Interviewer: The target is an RNase H family protein from Bacillota: MKFYTDGSRINGKEGFIIGWSAVCELGVLASSSQIGGSNINAEIFAIRDLLKYLTNKRVKILDNETEVEIVTDSLTSIQIINGYLKDPLSFDLSESINYVTADKISDYIKELNERNIEVKFKHVRGHGKDSSMEKEDIWGNLFADYVATYESQKLRDSLS

The starting design is a 64-residue minibinder: QFFSLEDKFIDFLADLIIDRYGGRFADRKEEVKEELEEVLEDAIEEGLSKKEVFQAAEDFLDSL

A model of the two together, with the target as the first chain:
């Protein structure tokens, strides 16, 4: 089953505000925001919160599924997660919230693997006049981006 | 053509319109979705950026 994640960072009155989202063909599965953070924080938090939602035993979306494919435009997030999965001892968790987040993601992936569900990542690059992307991935990435941006804007507006 | 992700995104946008303007569009949600679909599909087919596609959606919302 395919899932789409994205993060957004905007300027707020007293610094950056980030938002993030995870969506699929059933709608918005997870979305949130916070004061402060980087673009990479937003991207990887989206993946963490998607997997947290999918590992919840009350969630039935993965019934009869053997695969989770996470589609993101964040190559850096994929590289951090896959690097952590390959050699977690090479990462100092005190150096970055991204490494702490990758550790939590690894725990969720292990839980899904114990349920015979494989987790894969797919990197996509934008859309437009060079649309070599599948039409489904264009819509999924647009949906995730809009929701992530909406979450960051909503938090910013609430602070005024 | 009818894609599940396209429909869910359009439905999300239509719900934002209904919330923004109150219940006056609740009876017309399917009409609003059809117009949004046309605007967004045309923008994507023209090769517009994500920012320009979102602006086209916002311009439609503001035209109501």
């Amino acid at each position: 089953m395919k899932f789409y994640t994205d993060g957004s960072r905007i300027n707020g009155k007293e610094g950056f505000i980030i938002g993030w989202s995870a969506v699929c063909e059933l709608g918005v599965l997870a979305s949130s925001s916070q004061i402060g953070g980087s673009n990479i924080n937003a991207e990887i938090f989206a993946i963490r919160d998607l997997l947290k939602y999918l590992t919840n035993k009350r969630v039935k979306i993965l019934d009869n599924e053997t695969e989770v494919e996470i589609v993101t435009d964040s190559l850096t997030s994929i590289q951090i997660i896959n690097g952590y999965l390959k050699d977690p001892l090479s990462f100092d968790l005190s150096e970055s919230i991204n490494y702490v987040t990758a550790d939590k993601i690894s725990d969720y992936i292990k839980e899904l693997n114990e349920r015979n569900i494989e987790v894969k990542f797919k990197h996509v690059r934008g859309h437009g006049k060079d649309s070599s992307m599948e039409k489904e991935d264009i819509w999924g990435n647009l949906f995730a981006d809009y929701v992530a941006t909406y979450e960051s804007q909503k938090l910013r507006d609430s602070l005024s | 053509q009818f894609f599940s992700l396209e429909d869910k995104f359009i439905d999300f946008l239509a719900d934002l319109i209904i919330d923004r303007y109150g219940g006056r569009f609740a009876d017309r949600k399917e009409e609003v979705k059809e117009e949004l679909e046309e605007v967004l599909e045309d923008a994507i087919e023209e090769g517009l950026s994500k920012k320009e596609v979102f602006q086209a959606a916002e311009d439609f919302l503001d035209s109501l």

Where does it sit?

Designer: Its three helices meet a target helix bearing Trp139, Leu142, Phe143 and Tyr146, and its first helix also reaches the target's Tyr4 and the stretch from Cys24 to Val28. All structures and binding effects here are model predictions, and experiments might show otherwise.

Interviewer: The first round puts threonine in place of the binder's Leu5, phenylalanine in place of Leu16 and histidine in place of Leu40. On the target, Leu5 fills a pocket around Tyr4, Cys24 and Gly140, Leu16 touches Tyr150, and Leu40 touches Trp139. Does binding drop?

Designer: Yes, predicted binding drops steeply, and no reliable pose emerges. Two greasy contacts turning polar may be responsible, though no mutation is isolated. The starting design remains the template, the best so far, on which each round builds.

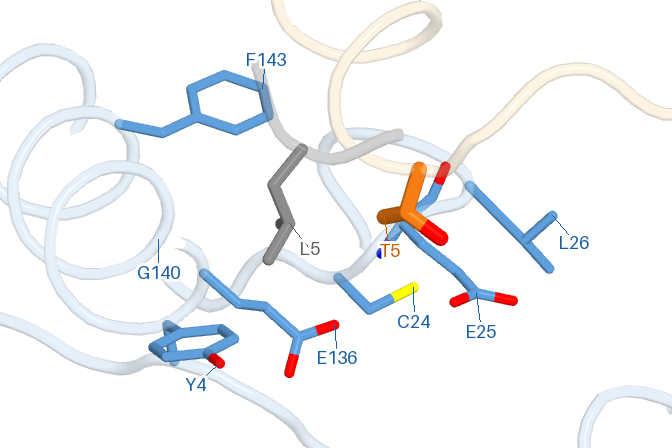
Threonine (orange) in place of Leu5 (gray), laid onto the template's pose near target Tyr4, Cys24 and Gly140 (blue). Throughout, dashed lines are the polar contacts of just the one model drawn; the discussion ignores those that don't recur across predictions.

Interviewer: Next come tryptophans in place of Ile44 and Phe54, and leucine in place of Ser49. Ile44 touches target Trp139 and Leu142, Phe54 touches Leu142, Asp145 and Tyr146, and Ser49 grazes His127. How does this variant rank?

Designer: Below the template in predicted binding. Trp44 meets target Lys135, Ile138 and Trp139, Trp54 adds Thr149, and Leu49 brushes Lys129. Binder Lys50 loses its salt bridge to target Asp6, so the combined bulk may disturb neighbouring contacts.

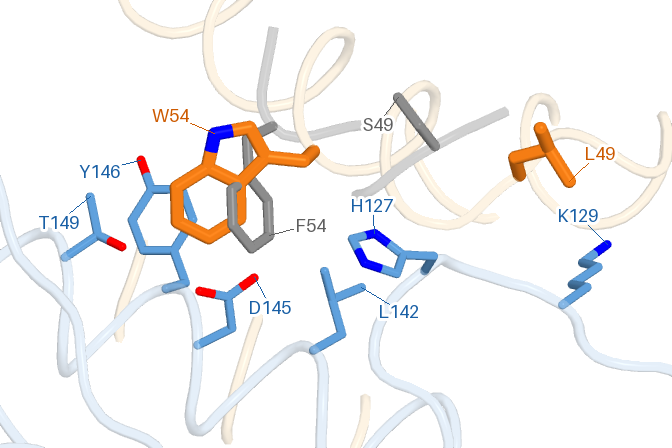
Tryptophan in place of Phe54 and leucine in place of Ser49, near target His127, Lys129 and Tyr146.

Interviewer: Is binding enhanced by phenylalanine in place of Leu13, which rests on target Tyr146 from the first helix?

Designer: No, it is predicted to diminish. Phe13 still touches just Tyr146, and small changes elsewhere don't clearly explain the loss.

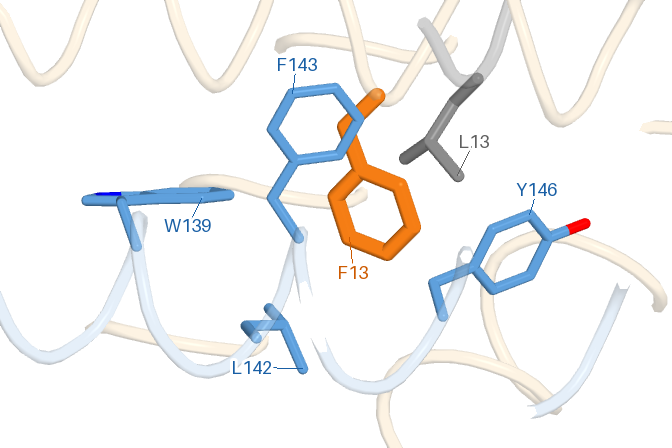
Phenylalanine in place of Leu13 near target Tyr146, with the old binder laid onto the new pose.

Interviewer: Judge leucine in place of Phe9, which lies among target Trp139, Leu142, Phe143 and Tyr146. Does binding drop?

Designer: No, it holds steady in the prediction, and the template stays. Leucine reaches the same residues, suggesting that a ring is dispensable here.

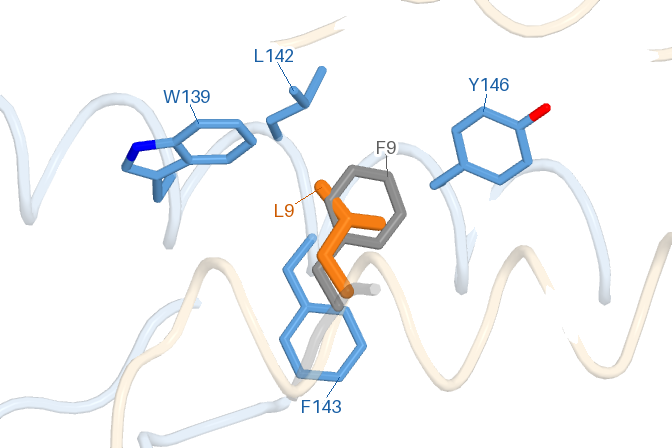
Leucine in place of Phe9, among target Trp139, Leu142, Phe143 and Tyr146.

Interviewer: Now leucine in place of Phe9 and phenylalanine in place of Leu13 join leucine in place of Phe12, whose ring touches target Val28, Phe143, Tyr146, Val147 and Tyr150. Where does that rank?

Designer: Above the template in predicted binding, so all three carry forward. The pose shifts. Leu9 takes over from Leu5 at target Tyr4 and Gly140, Leu12 lies against target Glu25 to Gly27 and Phe143, and Phe13 inherits Phe9's former partners. The first helix seems to slide by about a turn, which may explain why mutations that don't help alone belong to a favourable combination.

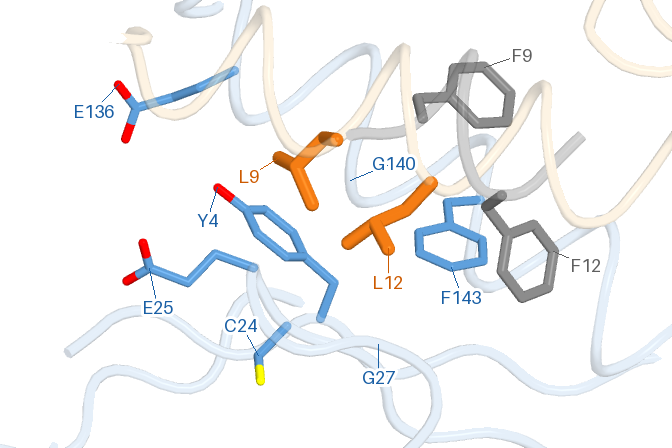
Leucines in place of Phe9 and Phe12 near target Tyr4 and Phe143, with the old binder laid onto the new pose.

Interviewer: In the third helix, Phe54 touches target Leu142, Asp145 and Tyr146. Does histidine in its place enhance binding?

Designer: No, modelled binding is essentially unaltered, so Phe54 stays. Histidine loses Leu142 but keeps the others, apparently enough for a ring here.

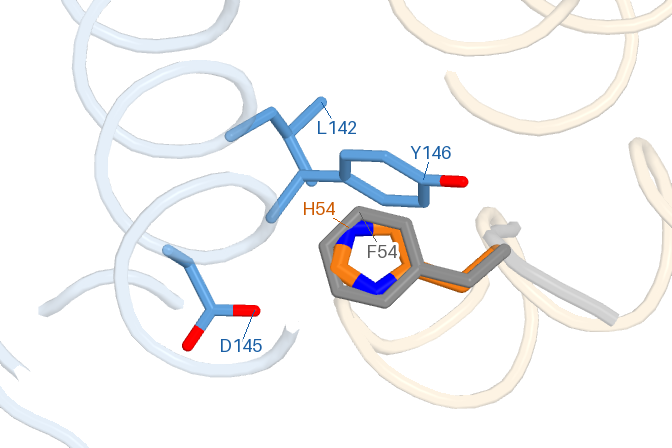
Histidine in place of Phe54, beside target Leu142, Asp145 and Tyr146.

Interviewer: Ile10 now leans on target Trp139. With leucine in its place, does binding fall?

Designer: No, predicted binding climbs, and Leu10 joins the template. It still touches Trp139, while binder Leu9 gains target Cys24 and binder Glu6 loses a hydrogen bond to Trp139. The different branching may let the helix settle better.

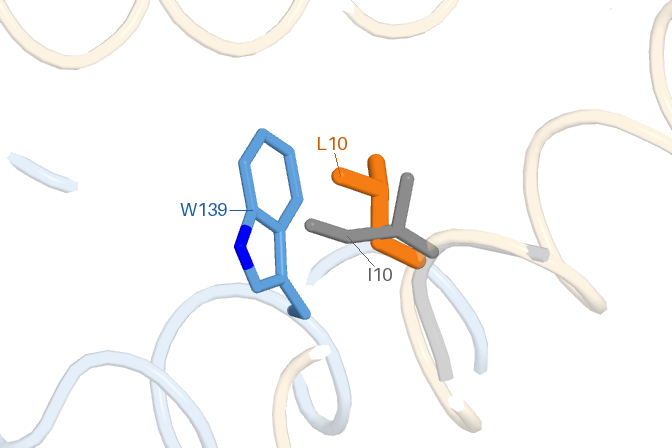
Leucine in place of Ile10, against target Trp139.

Interviewer: Take aspartate in place of Leu9, lysine in place of Arg20 and arginine in place of Gly47. Leu9 fills the target's Tyr4 pocket, Arg20 hydrogen-bonds to target Tyr146 and Gln153, and Gly47, in a loop, skims target Lys129. How do they rank?

Designer: Far below the template in the prediction, without a dependable pose. Burying a charge at position 9 is a plausible cause, but the other mutations may contribute.

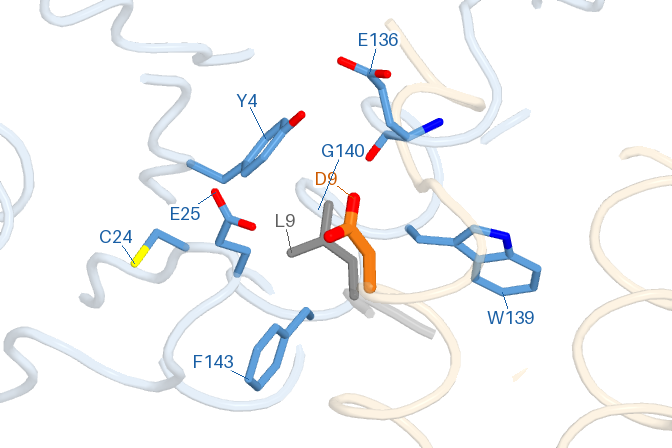
Aspartate in place of Leu9, laid onto the template's pose near target Tyr4, Cys24 and Glu136.

Interviewer: Binder Glu6 lies against target Lys135, Glu136 and Trp139. Is binding enhanced by isoleucine in its place?

Designer: No, computed binding is diminished. Isoleucine keeps those partners, but binder Leu9 loses target Cys24 and Glu136. Perhaps the branched side chain nudges the helix, or glutamate's charge suits the nearby Lys135.

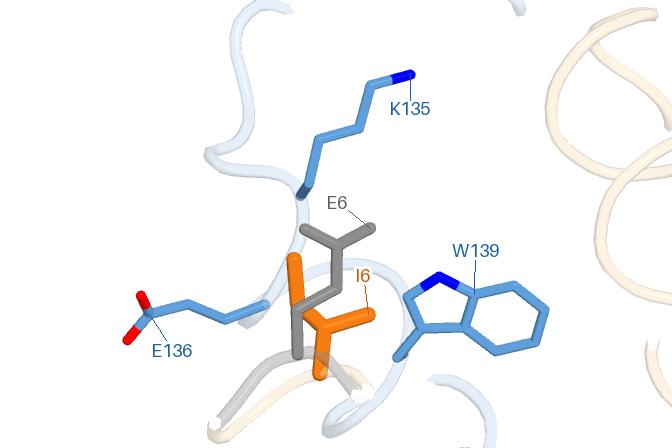
Isoleucine in place of Glu6, beside target Lys135, Glu136 and Trp139.

Interviewer: Consider phenylalanine in place of Leu9, which touches target Tyr4, Cys24, Glu136 and Gly140. Does binding drop?

Designer: Yes, the predicted drop is large. The ring adds target Glu25, Trp139 and Phe143 but loses Glu136, and binder Leu5 leaves target Lys2. It is probably too bulky to seat well, despite touching more.

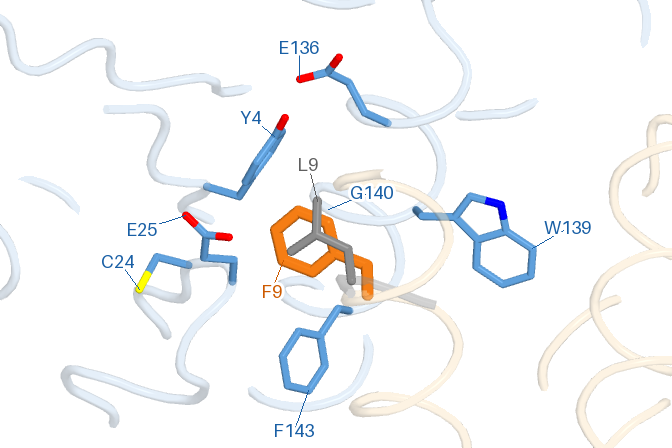
Phenylalanine in place of Leu9, among target Tyr4, Cys24, Trp139 and Gly140.

Interviewer: Further along that helix, Ile17 touches target Tyr146. How does phenylalanine in its place rank?

Designer: Far below the template in modelled binding. The Tyr146 contact remains, while binder Glu41 leaves target Trp139. The contacts don't explain so large a loss.

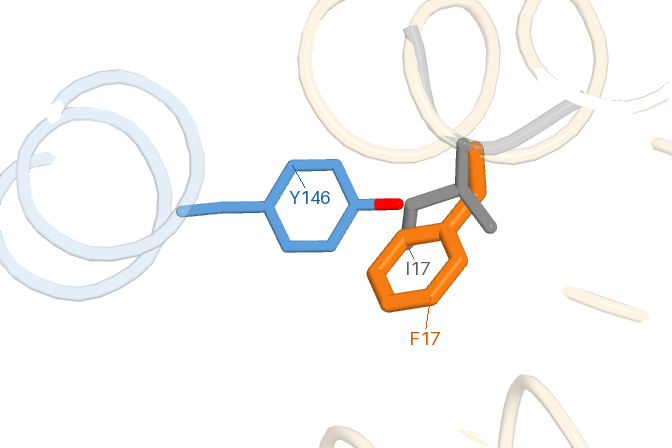
Phenylalanine in place of Ile17, beside target Tyr146.

Interviewer: Back in the target's Tyr4 pocket, does glutamine in place of Leu9 enhance binding?

Designer: No, expected binding is greatly diminished, and the pose is uncertain. Glutamine is near leucine in size, so burying its polar amide is the likely cost.

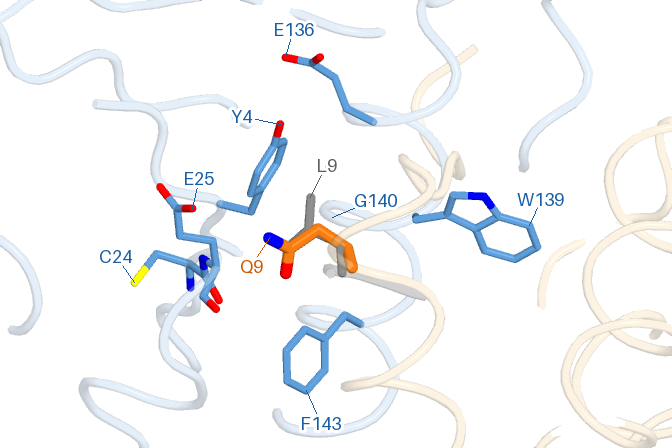
Glutamine in place of Leu9, laid onto the template's pose near target Tyr4, Cys24 and Gly140.

Interviewer: In the second helix, Ile44 covers target Ile138 and Trp139. Does binding fall with alanine in its place?

Designer: Yes, it is predicted to fall sharply, with no trustworthy placement of the binder. A methyl group is probably too short to cover that hydrophobic patch.

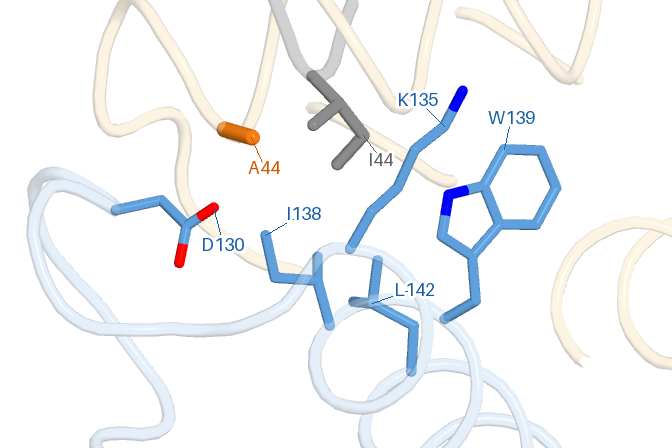
Alanine in place of Ile44, near target Ile138, Trp139 and Leu142.

Interviewer: A turn away, Leu40 also touches target Trp139. Where does tyrosine in its place rank?

Designer: Far below the template in computed binding, again without a settled pose. The space beside Trp139 may not accept a larger, more polar ring.

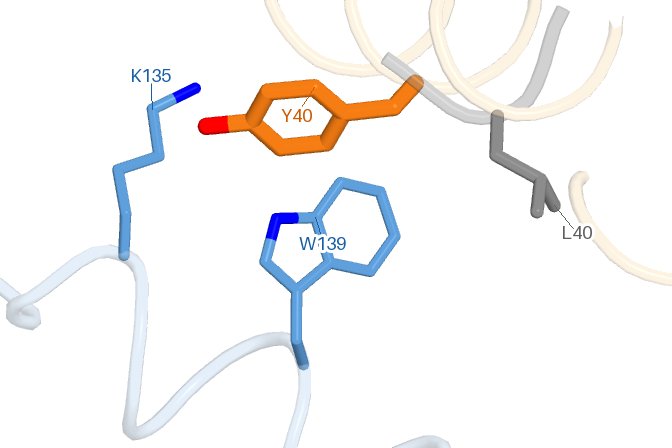
Tyrosine in place of Leu40, laid onto the template's pose near target Lys135 and Trp139.

Interviewer: Leu16 now touches target Phe143 and Tyr146. Is binding enhanced by phenylalanine in its place?

Designer: Yes, predicted binding is enhanced, and Phe16 enters the template. It adds target Val28, Val147 and Tyr150, covering the patch Phe12 originally held. That broad surface seems to suit a ring. In the first round, this mutation comes with different companions and before the pose shifts, which may explain the contrast.

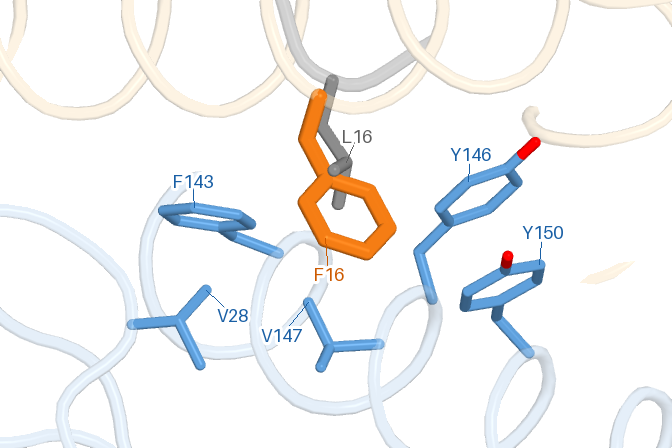
Phenylalanine in place of Leu16, among target Val28, Phe143, Tyr146, Val147 and Tyr150.

Interviewer: On this template, judge phenylalanine in place of Leu9 again, still in the target's Tyr4 pocket. Does binding drop?

Designer: Yes, modelled binding drops heavily. The ring again trades target Glu136 for Glu25 and Trp139, and binder Leu5 loses target Lys2, supporting a size limit in this pocket.

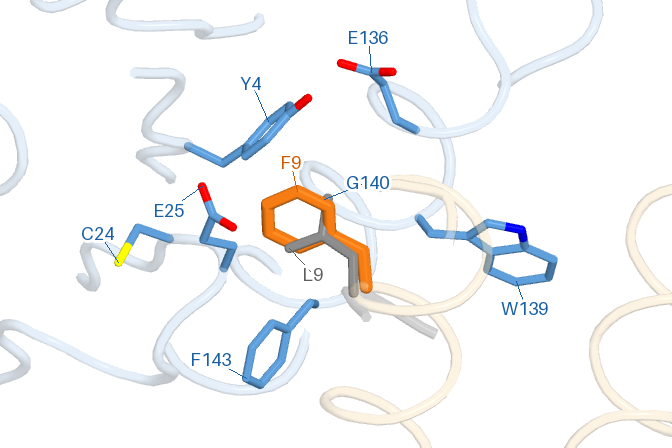
Phenylalanine in place of Leu9, beside target Tyr4, Cys24, Glu25 and Trp139.

Interviewer: Leu48, in a binder loop, only brushes target His127. How does methionine in its place rank?

Designer: Level with the template in the prediction, so Leu48 stays. Met48 hydrogen-bonds to His127 through its backbone, so the side chain may matter little.

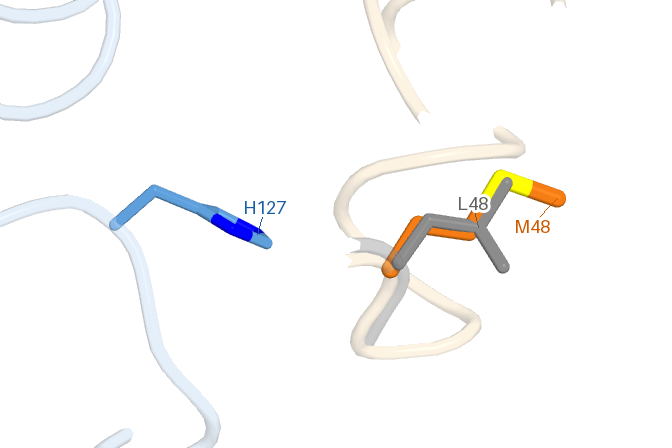
Methionine in place of Leu48, near target His127.

Interviewer: Which design comes out best overall?

Designer: The one carrying Leu9, Leu10, Leu12, Phe13 and Phe16: QFFSLEDKLLDLFADFIIDRYGGRFADRKEEVKEELEEVLEDAIEEGLSKKEVFQAAEDFLDSL

It is predicted to bind far better than the start, with a confidently modelled interface.

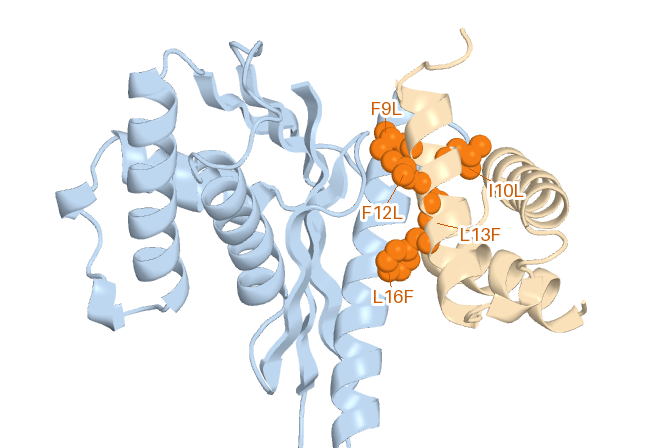
The final complex, with the target pale blue, the binder pale orange and side chains that differ from the start as orange spheres.

Interviewer: What does this target want from a binder?

Designer: The predictions favour a first helix with hydrophobic side chains sized to each site: leucine at 9 in the target's Tyr4 pocket, leucine at 10 on Trp139, leucine at 12 along the Glu25 loop, and phenylalanines at 13 and 16 around Phe143 and Tyr146. They also favour medium aliphatic side chains at binder positions 40 and 44, against target Trp139. Either phenylalanine or histidine serves at 54. Binder Lys50 forms salt bridges with target Asp6, Asp73 and Asp145, though no mutation tests their value.

The predictions argue against polarity or extra bulk at 9, tyrosine at 40, alanine at 44, phenylalanine at 17 and isoleucine at 6. Fit appears to count for more than added contact, so once a pose shifts, each position needs judging afresh.